Antibody contacts on the sulfur carrier ThiS

A phenylalanine on an early strand is the most distinctive residue of this site on the thiamine biosynthesis protein ThiS from Burkholderiales. It is the only large hydrophobic ring there, amid small side chains, histidines and acidic loops. The binder was an antibody Fv, with VH and VL each numbered sequentially. Every structure and every verdict on binding came from computation, with nothing measured.

Target sequence: MSTHIQIFLDDQALSLPAPLSLADLLQAHQRAPESVATALNGMFVAREARAQTQLAHGDAVLLFKAIVGG

Starting Fv: VH: EVQLVESGGGLVQPGGSLRLSCAASGFTLDNYDMHWVRQAPGKGLEWVASIYPGDDVPYYADSVKGRFTISADTSKNTAYLQMNSLRAEDTAVYYCARQEFEEGSGFYLGYWGQGTLVTVSS VL: DIQMTQSPSSLSASVGDRVTITCRASQSIRKYVAWYQQKPGKAPKLLIYSTSKLQSGVPSRFSGSRSGTDFTLTISSLQPEDFATYYCQQLRPRSSTFGEGTKVEIK

A model of the two together, with the target as the first chain:
Amino acid sequence: MSTHIQIFLDDQALSLPAPLSLADLLQAHQRAPESVATALNGMFVAREARAQTQLAHGDAVLLFKAIVGG
Amino acid sequence: EVQLVESGGGLVQPGGSLRLSCAASGFTLDNYDMHWVRQAPGKGLEWVASIYPGDDVPYYADSVKGRFTISADTSKNTAYLQMNSLRAEDTAVYYCARQEFEEGSGFYLGYWGQGTLVTVSS
Amino acid sequence: DIQMTQSPSSLSASVGDRVTITCRASQSIRKYVAWYQQKPGKAPKLLIYSTSKLQSGVPSRFSGSRSGTDFTLTISSLQPEDFATYYCQQLRPRSSTFGEGTKVEIK
Repeated sequence: MSTHIQIFLDDQALSLPAPLSLADLLQAHQRAPESVATALNGMFVAREARAQTQLAHGDAVLLFKAIVGG
Repeated sequence: EVQLVESGGGLVQPGGSLRLSCAASGFTLDNYDMHWVRQAPGKGLEWVASIYPGDDVPYYADSVKGRFTISADTSKNTAYLQMNSLRAEDTAVYYCARQEFEEGSGFYLGYWGQGTLVTVSS
Repeated sequence: DIQMTQSPSSLSASVGDRVTITCRASQSIRKYVAWYQQKPGKAPKLLIYSTSKLQSGVPSRFSGSRSGTDFTLTISSLQPEDFATYYCQQLRPRSSTFGEGTKVEIK
């Protein structure tokens, strides 16, 4: 672990070791990662893309209710 | 002791250019977002730009986007603000400030320089 | 962008008075509001961050609070050295907005 990034997850400011994917963030900080939808800096990120989505210093992740069946 | 010293202000004609420096001491620039904040005479504070030297990614207020460039040289422990196409409304004292981070609490500007005056006048 | 509407623009009060300054955010924001004091000819000085946390060395008569999108700085018993202009700030990872400022004059 050589570097930390500072990010927001909803209204929580976090300092986390980089590199860090969105999937890693949710695994560590969200009780039910598959129950939420996510936006990264205002742009939707599909569940399937989370593991390949690398977080950067200053990123803001918003969680909201996933819409089932739609 | 953390210190920030701005320099490079002066009198410049509209349309001209000026480069401000923010020399940092007492810490290494690499790990802190650095900000420029300006204050026109008799007016309030206006955020101008920020950069995180660790990834070299800048952000700008709409009022300066396309005209100003913030940068950092970590080997000189100095941040810069390149100001091009200057206008009368850019006349202000320009402060640099260091962003603090506290986990769970967020961000704030904990250390400020004393400012450098830029006057844009014909 | 978030707008921070600060009120009042100025006020006069006596030593010992309770003073209240308000910033209203144009949309729902997190607790990332800070308050600064600025005296003439000086750089701003941080008083409060994260809405209500007091910076080290700041007297306890200063406090901060929030109700919805309204953020409040309170001086519980105004002192002569509190003559200054006060600014709120919303600092987000990629942008920042200051309130217009409140000049506090002591009668």

In the starting model, CDR-H3 lay along the target's strands. VH Phe101 rested on target Gln6, Ala13, Leu14 and Ser15, and VH Gly104 made a backbone-to-backbone hydrogen bond with Ala13. VH Phe107, VL Tyr32 and VL Pro93 gathered around target Phe8. VH Asp33 and VH Tyr52 met target His57, while VL Arg94 formed a salt bridge with target Asp59. Each trial altered the working design, the best found up to then.

The first trial, VH D55Q, was predicted to be neutral. This CDR-H2 aspartate had only grazed target His57, whereas the longer, uncharged glutamine reached Ile5. VH Asp33 also packed against target His57, and VH Tyr52 gained a hydrogen bond to the target's His4 backbone. The added contacts brought no clear advantage, so the mutation was not kept.

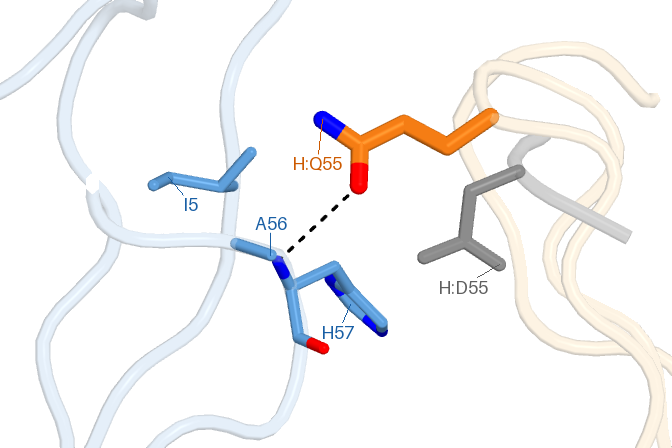
VH D55Q near target Ile5, Ala56 and His57, with the old side chain gray, the new one orange and target residues blue. These views use one predicted model apiece and draw its polar contacts as dashes; the text follows the consensus of the predictions, so the two can differ.

VH E103P with VL T51N/R94K was predicted to be deleterious. VH Glu103 had lain against target Leu14 and VL Arg94 had paired with Asp59, while VL Thr51 had no stable contact. The variant could not be placed reliably. Proline restricts a loop, and lysine offers fewer hydrogen bonds than arginine, but neither cost was isolated.

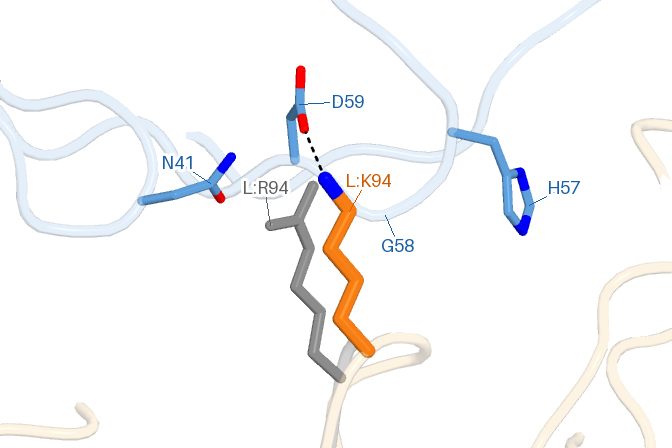
VL R94K beside target Asn41, His57, Gly58 and Asp59.

For VH F101V, the prediction was deleterious. The CDR-H3 ring had spanned target Gln6 and the stretch from Ala13 to Ser15, and with valine the binding geometry became uncertain. A short, branched side chain probably could not cover so broad a surface.

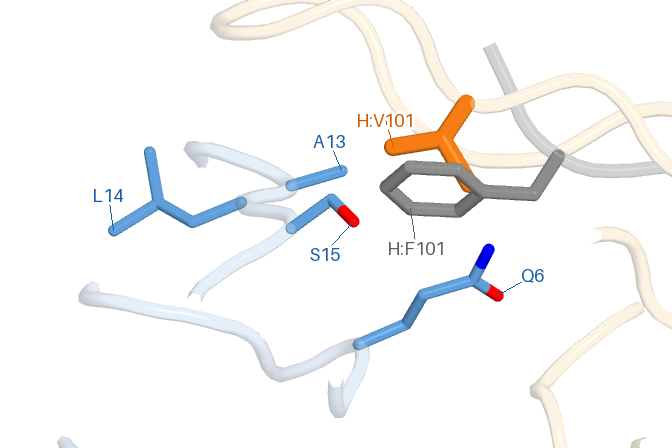
VH F101V with target Gln6, Ala13, Leu14 and Ser15.

VL P93F was predicted to be deleterious. This CDR-L3 proline had nestled against target Phe8 and Gly58, and the variant had no dependable placement. An aromatic partner for Phe8 seems attractive, but this position may have lacked room for one.

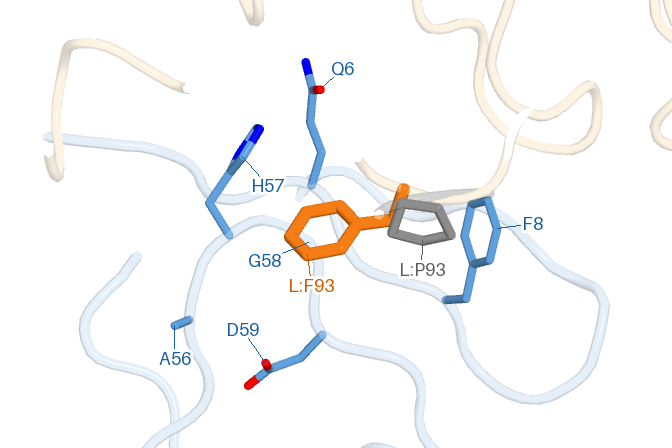
VL P93F laid onto the earlier design's pose, near target Phe8 and Gly58.

The pairing of VH F107W and VL P93W was predicted to be deleterious. Both original residues had touched target Phe8, with VH Phe107 also covering Gln6. No trustworthy complex emerged, perhaps because two bulky indoles crowded the same target ring.

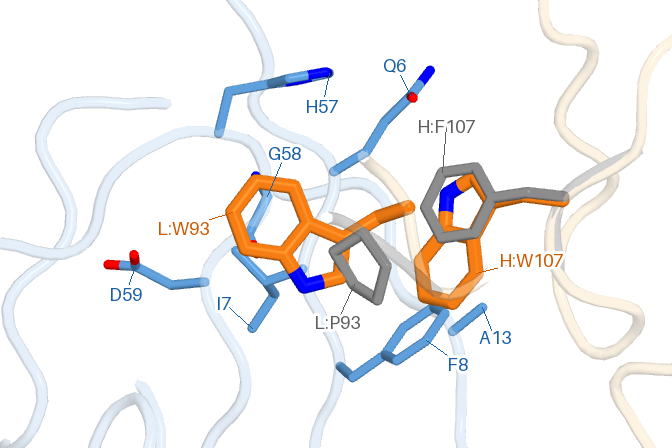
VL P93W and VH F107W laid onto the earlier design's pose, around target Gln6, Phe8 and Gly58.

A deleterious prediction followed VH D55I/G104E with VL P93D, and the Fv's position was left unresolved. VH Asp55 had contributed little contact, but VH Gly104 had bonded to the target's Ala13 backbone, a close approach that glutamate might obstruct. VL Asp93 also introduced negative charge where proline had met target Phe8, not far from Asp59. Either could have mattered.

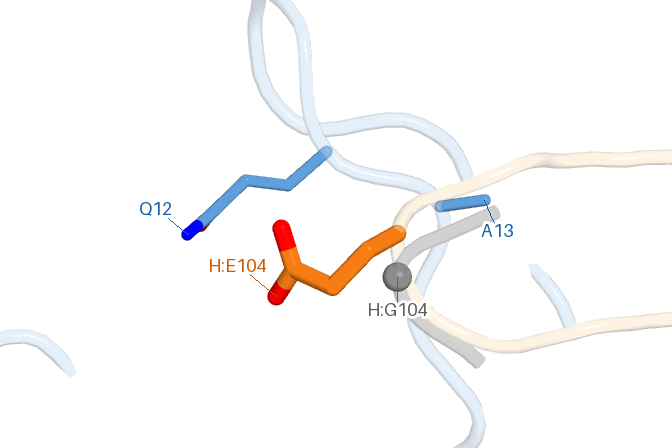
VH G104E beside target Gln12 and Ala13.

VH F107P was predicted to be beneficial. Proline gave up the phenylalanine's contact with target Gln6 but still touched Phe8. Around it, VH Phe101 reached target Phe8, VL Tyr32 packed on Ala13, and VL Lys31 made a backbone hydrogen bond to Asp11. The compact ring may have steadied CDR-H3 and let its neighbors settle closer. This became the working design.

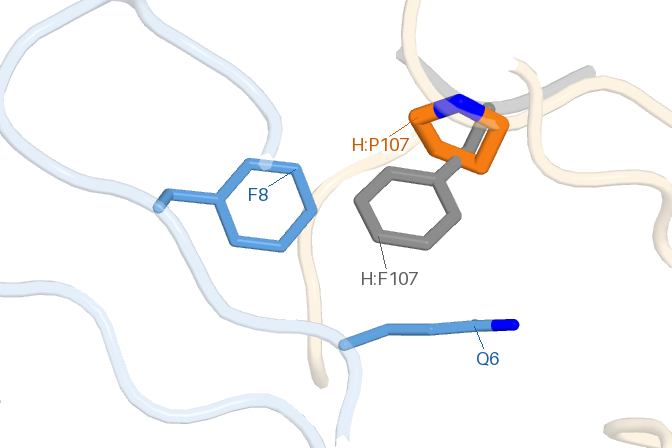
VH F107P with target Gln6 and Phe8.

Next door, VH G106D was predicted to be deleterious. Glycine had brushed target Ala13, and aspartate found no lasting partner. Although VH Phe101 gained contact with target Ser15, VL Lys31 lost its bond to Asp11, and VL Tyr32 lost both its packing on Phe8 and its bond to the Ala13 backbone. A charged side chain here apparently disturbed the neighboring light-chain loop.

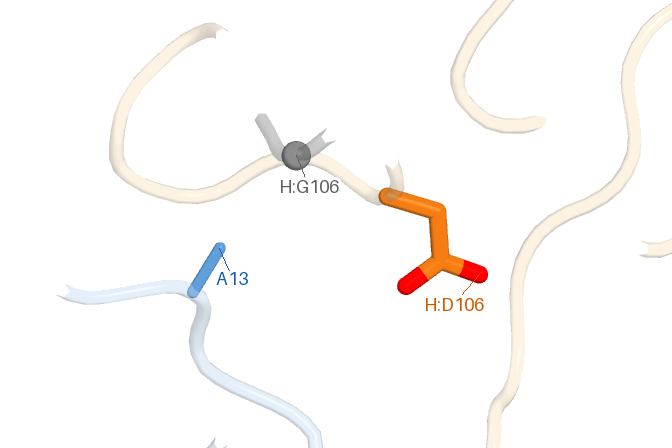
VH G106D near target Ala13.

VH Y52F with VL R94Y was predicted to be deleterious. VH Phe52 packed on target His57 as tyrosine had, but VL Tyr94 made no steady contact in place of the salt bridge to Asp59. The bond from VL Lys31 to target Asp11 also disappeared. The lost charge pair was the likelier cause, though the mutations were not separated.

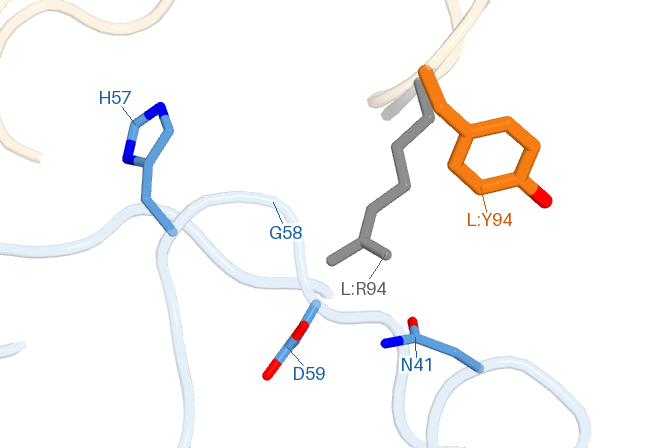
VL R94Y beside target Asn41, His57, Gly58 and Asp59.

The prediction for VH E103F was deleterious. Glutamate had both packed on target Leu14 and hydrogen-bonded to the Ser15 backbone, and phenylalanine preserved only the packing. VH Tyr52 gained a bond to the target's His4 backbone, but VL Lys31 left Asp11 and VL Tyr32 lost its bond to Ala13. This strand seemed to favor a side chain that could also satisfy exposed backbone.

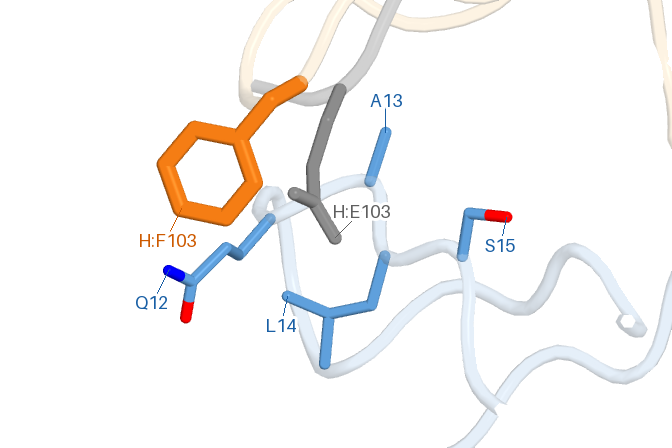
VH E103F along target Gln12, Ala13, Leu14 and Ser15.

VH Y52N with VL R94L was predicted to be strongly deleterious. The mutations removed the ring against target His57 and the positive charge facing Asp59, and no credible binding arrangement remained. Leucine cannot form a salt bridge, although its share of the loss was unknown.

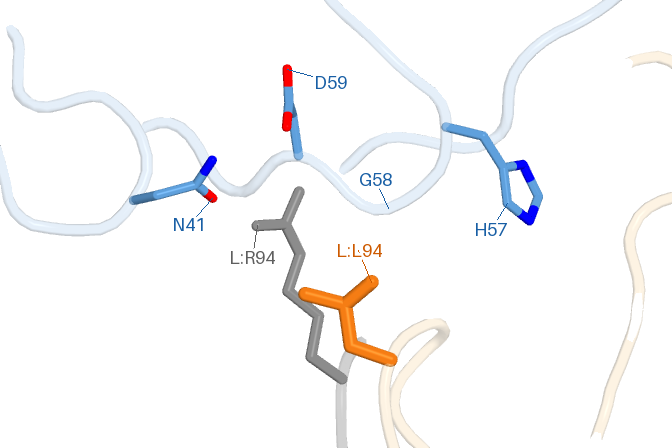
VL R94L near target Asn41, His57, Gly58 and Asp59.

For VH F101A with VL Y32I/R94L, the predicted effect was strongly deleterious. VH Phe101 and VL Tyr32 had both covered target Phe8 and Ala13, and the tyrosine had bonded to the Asp11 and Ala13 backbone. With these rings and the bridge to Asp59 removed together, the model could not settle on a complex.

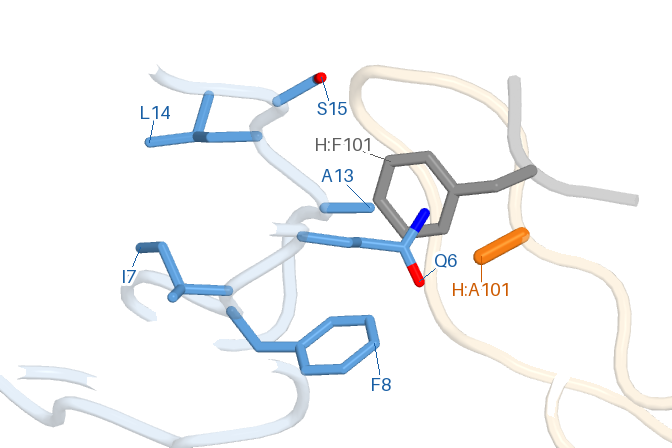
VH F101A with target Gln6, Ile7, Phe8, Ala13, Leu14 and Ser15.

VH F101L alone was predicted to be strongly deleterious. Phenylalanine had contacted target Gln6, Phe8, Ala13 and Leu14, whereas the leucine variant could not be positioned with confidence. Taken with valine, this suggested that hydrophobicity was insufficient and that the broad, flat ring mattered.

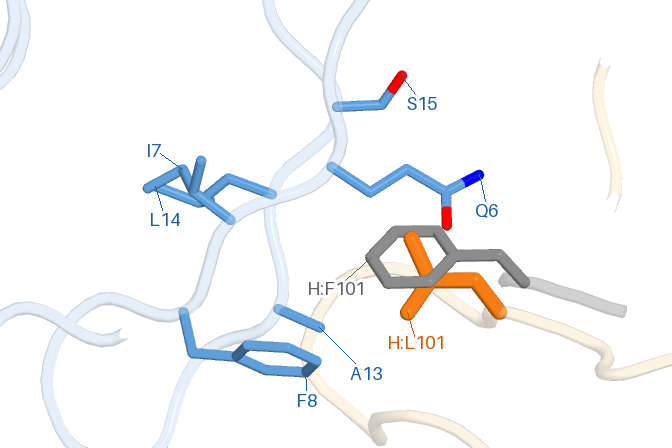
VH F101L facing target Gln6, Phe8, Ala13 and Leu14.

VL Y32F/R92F was predicted to be beneficial. In CDR-L1, VL Phe32 gave up tyrosine's backbone hydrogen bonds but packed on target Phe8, Asp11 and Ala13. In CDR-L3, VL Phe92 replaced an arginine without a regular partner and covered target Phe8 and Ala60, while VL Pro93 withdrew from Phe8 and Gly58. VL Arg30 gained packing on target Asp10 and Leu62 and a bond to the Val61 backbone. A fuller aromatic enclosure of Phe8 plausibly explained the gain, and both mutations were carried forward.

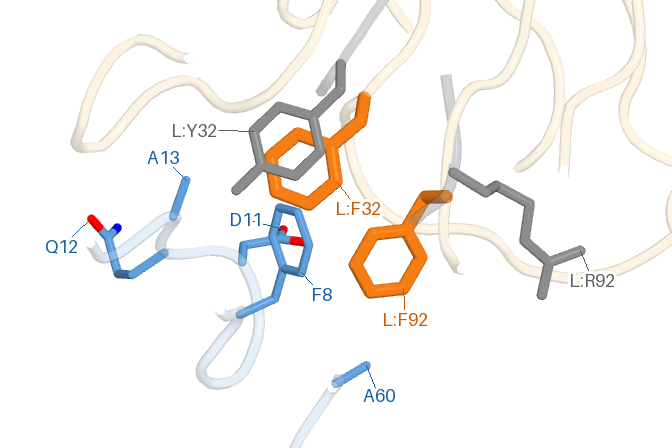
VL Y32F/R92F around target Phe8, Asp11, Gln12, Ala13 and Ala60.

VH Y52D/D55G was predicted to be neutral. VH Asp52 still packed on target His57, and VH Pro53 joined it, while VH Gly55 lost the former glancing contact. VL Phe32 let go of target Asp11, and VL Pro93 of Ala60. A ring at VH 52 thus seemed dispensable in this context, but the working design stayed unchanged.

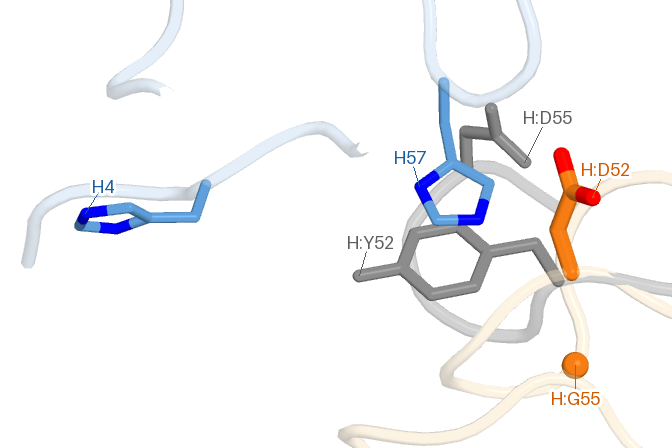
VH Y52D/D55G near target His4 and His57.

VH F101E/G104Y with VL R30N was predicted to be strongly deleterious, and no reliable pose was found. It exchanged the ring over target Phe8 and Leu14 for a charge, and added bulk at the glycine bonded to Ala13. It also shortened VL Arg30, which had reached target Asp10, Val61 and Leu62. Blame could not be assigned to one mutation.

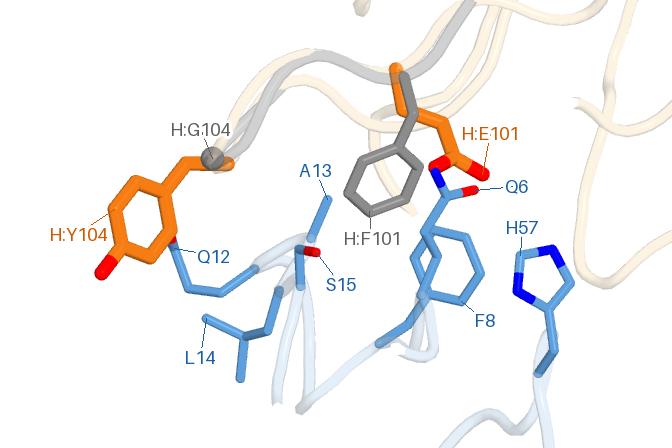
VH F101E/G104Y laid onto the earlier design's pose, near target Gln6, Phe8, Ala13 and Leu14.

VH G54P with VL P93G was predicted to be beneficial. VH 54 had no stable target contact before or after, and VL Gly93 only skimmed Phe8, Gly58 and Ala60, where proline had packed on Ala60. VL Arg30 traded its bonds to the target's Asp10 and Val61 backbone for a salt bridge with Asp10 and packing on Asp11. VH Asp33 gained packing on target His57, and VH Phe101 left Phe8. The mutated residues' own contacts did not explain the gain, which may have reflected loop shape. Both were retained.

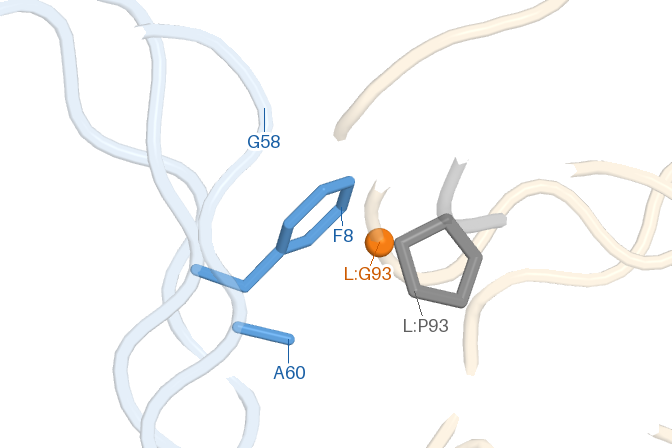
VL P93G beside target Phe8, Gly58 and Ala60.

VH D55Q/P58T with VL L91H was predicted to be beneficial. VH Gln55 lightly touched target Thr3, Ile5 and Ala18 as well as His57. VH 58 still had no steady contact, and VL His91 grazed target Phe8 as leucine had. Elsewhere, VH Tyr59 bonded to the target's His57 backbone, VL Arg94 made a backbone-to-backbone bond with Gly58, and VL Phe32 reached Gln12. Since D55Q had earlier been neutral alone, its companions or the altered background may have made the difference. All three were kept.

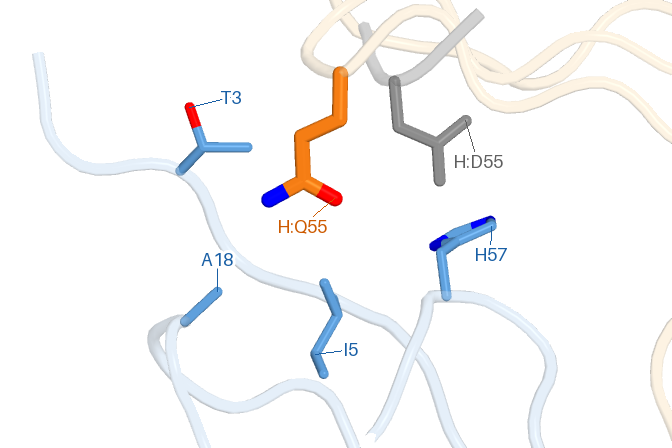
VH D55Q near target Thr3, Ile5, Ala18 and His57.

That variant was the best overall, carrying VH G54P/D55Q/P58T/F107P and VL Y32F/L91H/R92F/P93G. It had a confidently modelled interface and was predicted to be far better than the start.

Final Fv: VH: EVQLVESGGGLVQPGGSLRLSCAASGFTLDNYDMHWVRQAPGKGLEWVASIYPPQDVTYYADSVKGRFTISADTSKNTAYLQMNSLRAEDTAVYYCARQEFEEGSGPYLGYWGQGTLVTVSS VL: DIQMTQSPSSLSASVGDRVTITCRASQSIRKFVAWYQQKPGKAPKLLIYSTSKLQSGVPSRFSGSRSGTDFTLTISSLQPEDFATYYCQQHFGRSSTFGEGTKVEIK

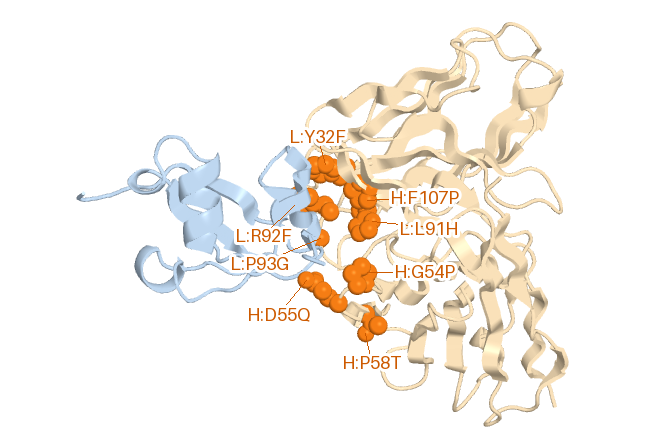
The whole final complex, with the target pale blue, the Fv pale orange and side chains that differ from the start as orange spheres.

The predictions favored enclosing target Phe8 with aromatic rings at VL 32 and VL 92 and a compact proline at VH 107. Along target Ala13 to Ser15, they favored phenylalanine at VH 101, glycine at VH 104 for close backbone pairing, and glutamate at VH 103. The acidic loops were matched by positive charge, with VL Arg30 on target Asp10, framework VL Arg66 on Asp11 and VL Arg94 on Asp59. Target His57 was held by VH Asp33, Tyr52, Val57 and Tyr59, with some latitude at VH 52.

They disfavored aliphatic replacements at VH 101, phenylalanine at VH 103, aspartate at VH 106 and bulk at VL 93. Every variant that replaced VH Gly104 or VL Arg94 also fared worse, though always alongside other mutations, so the cautious choice was to preserve both.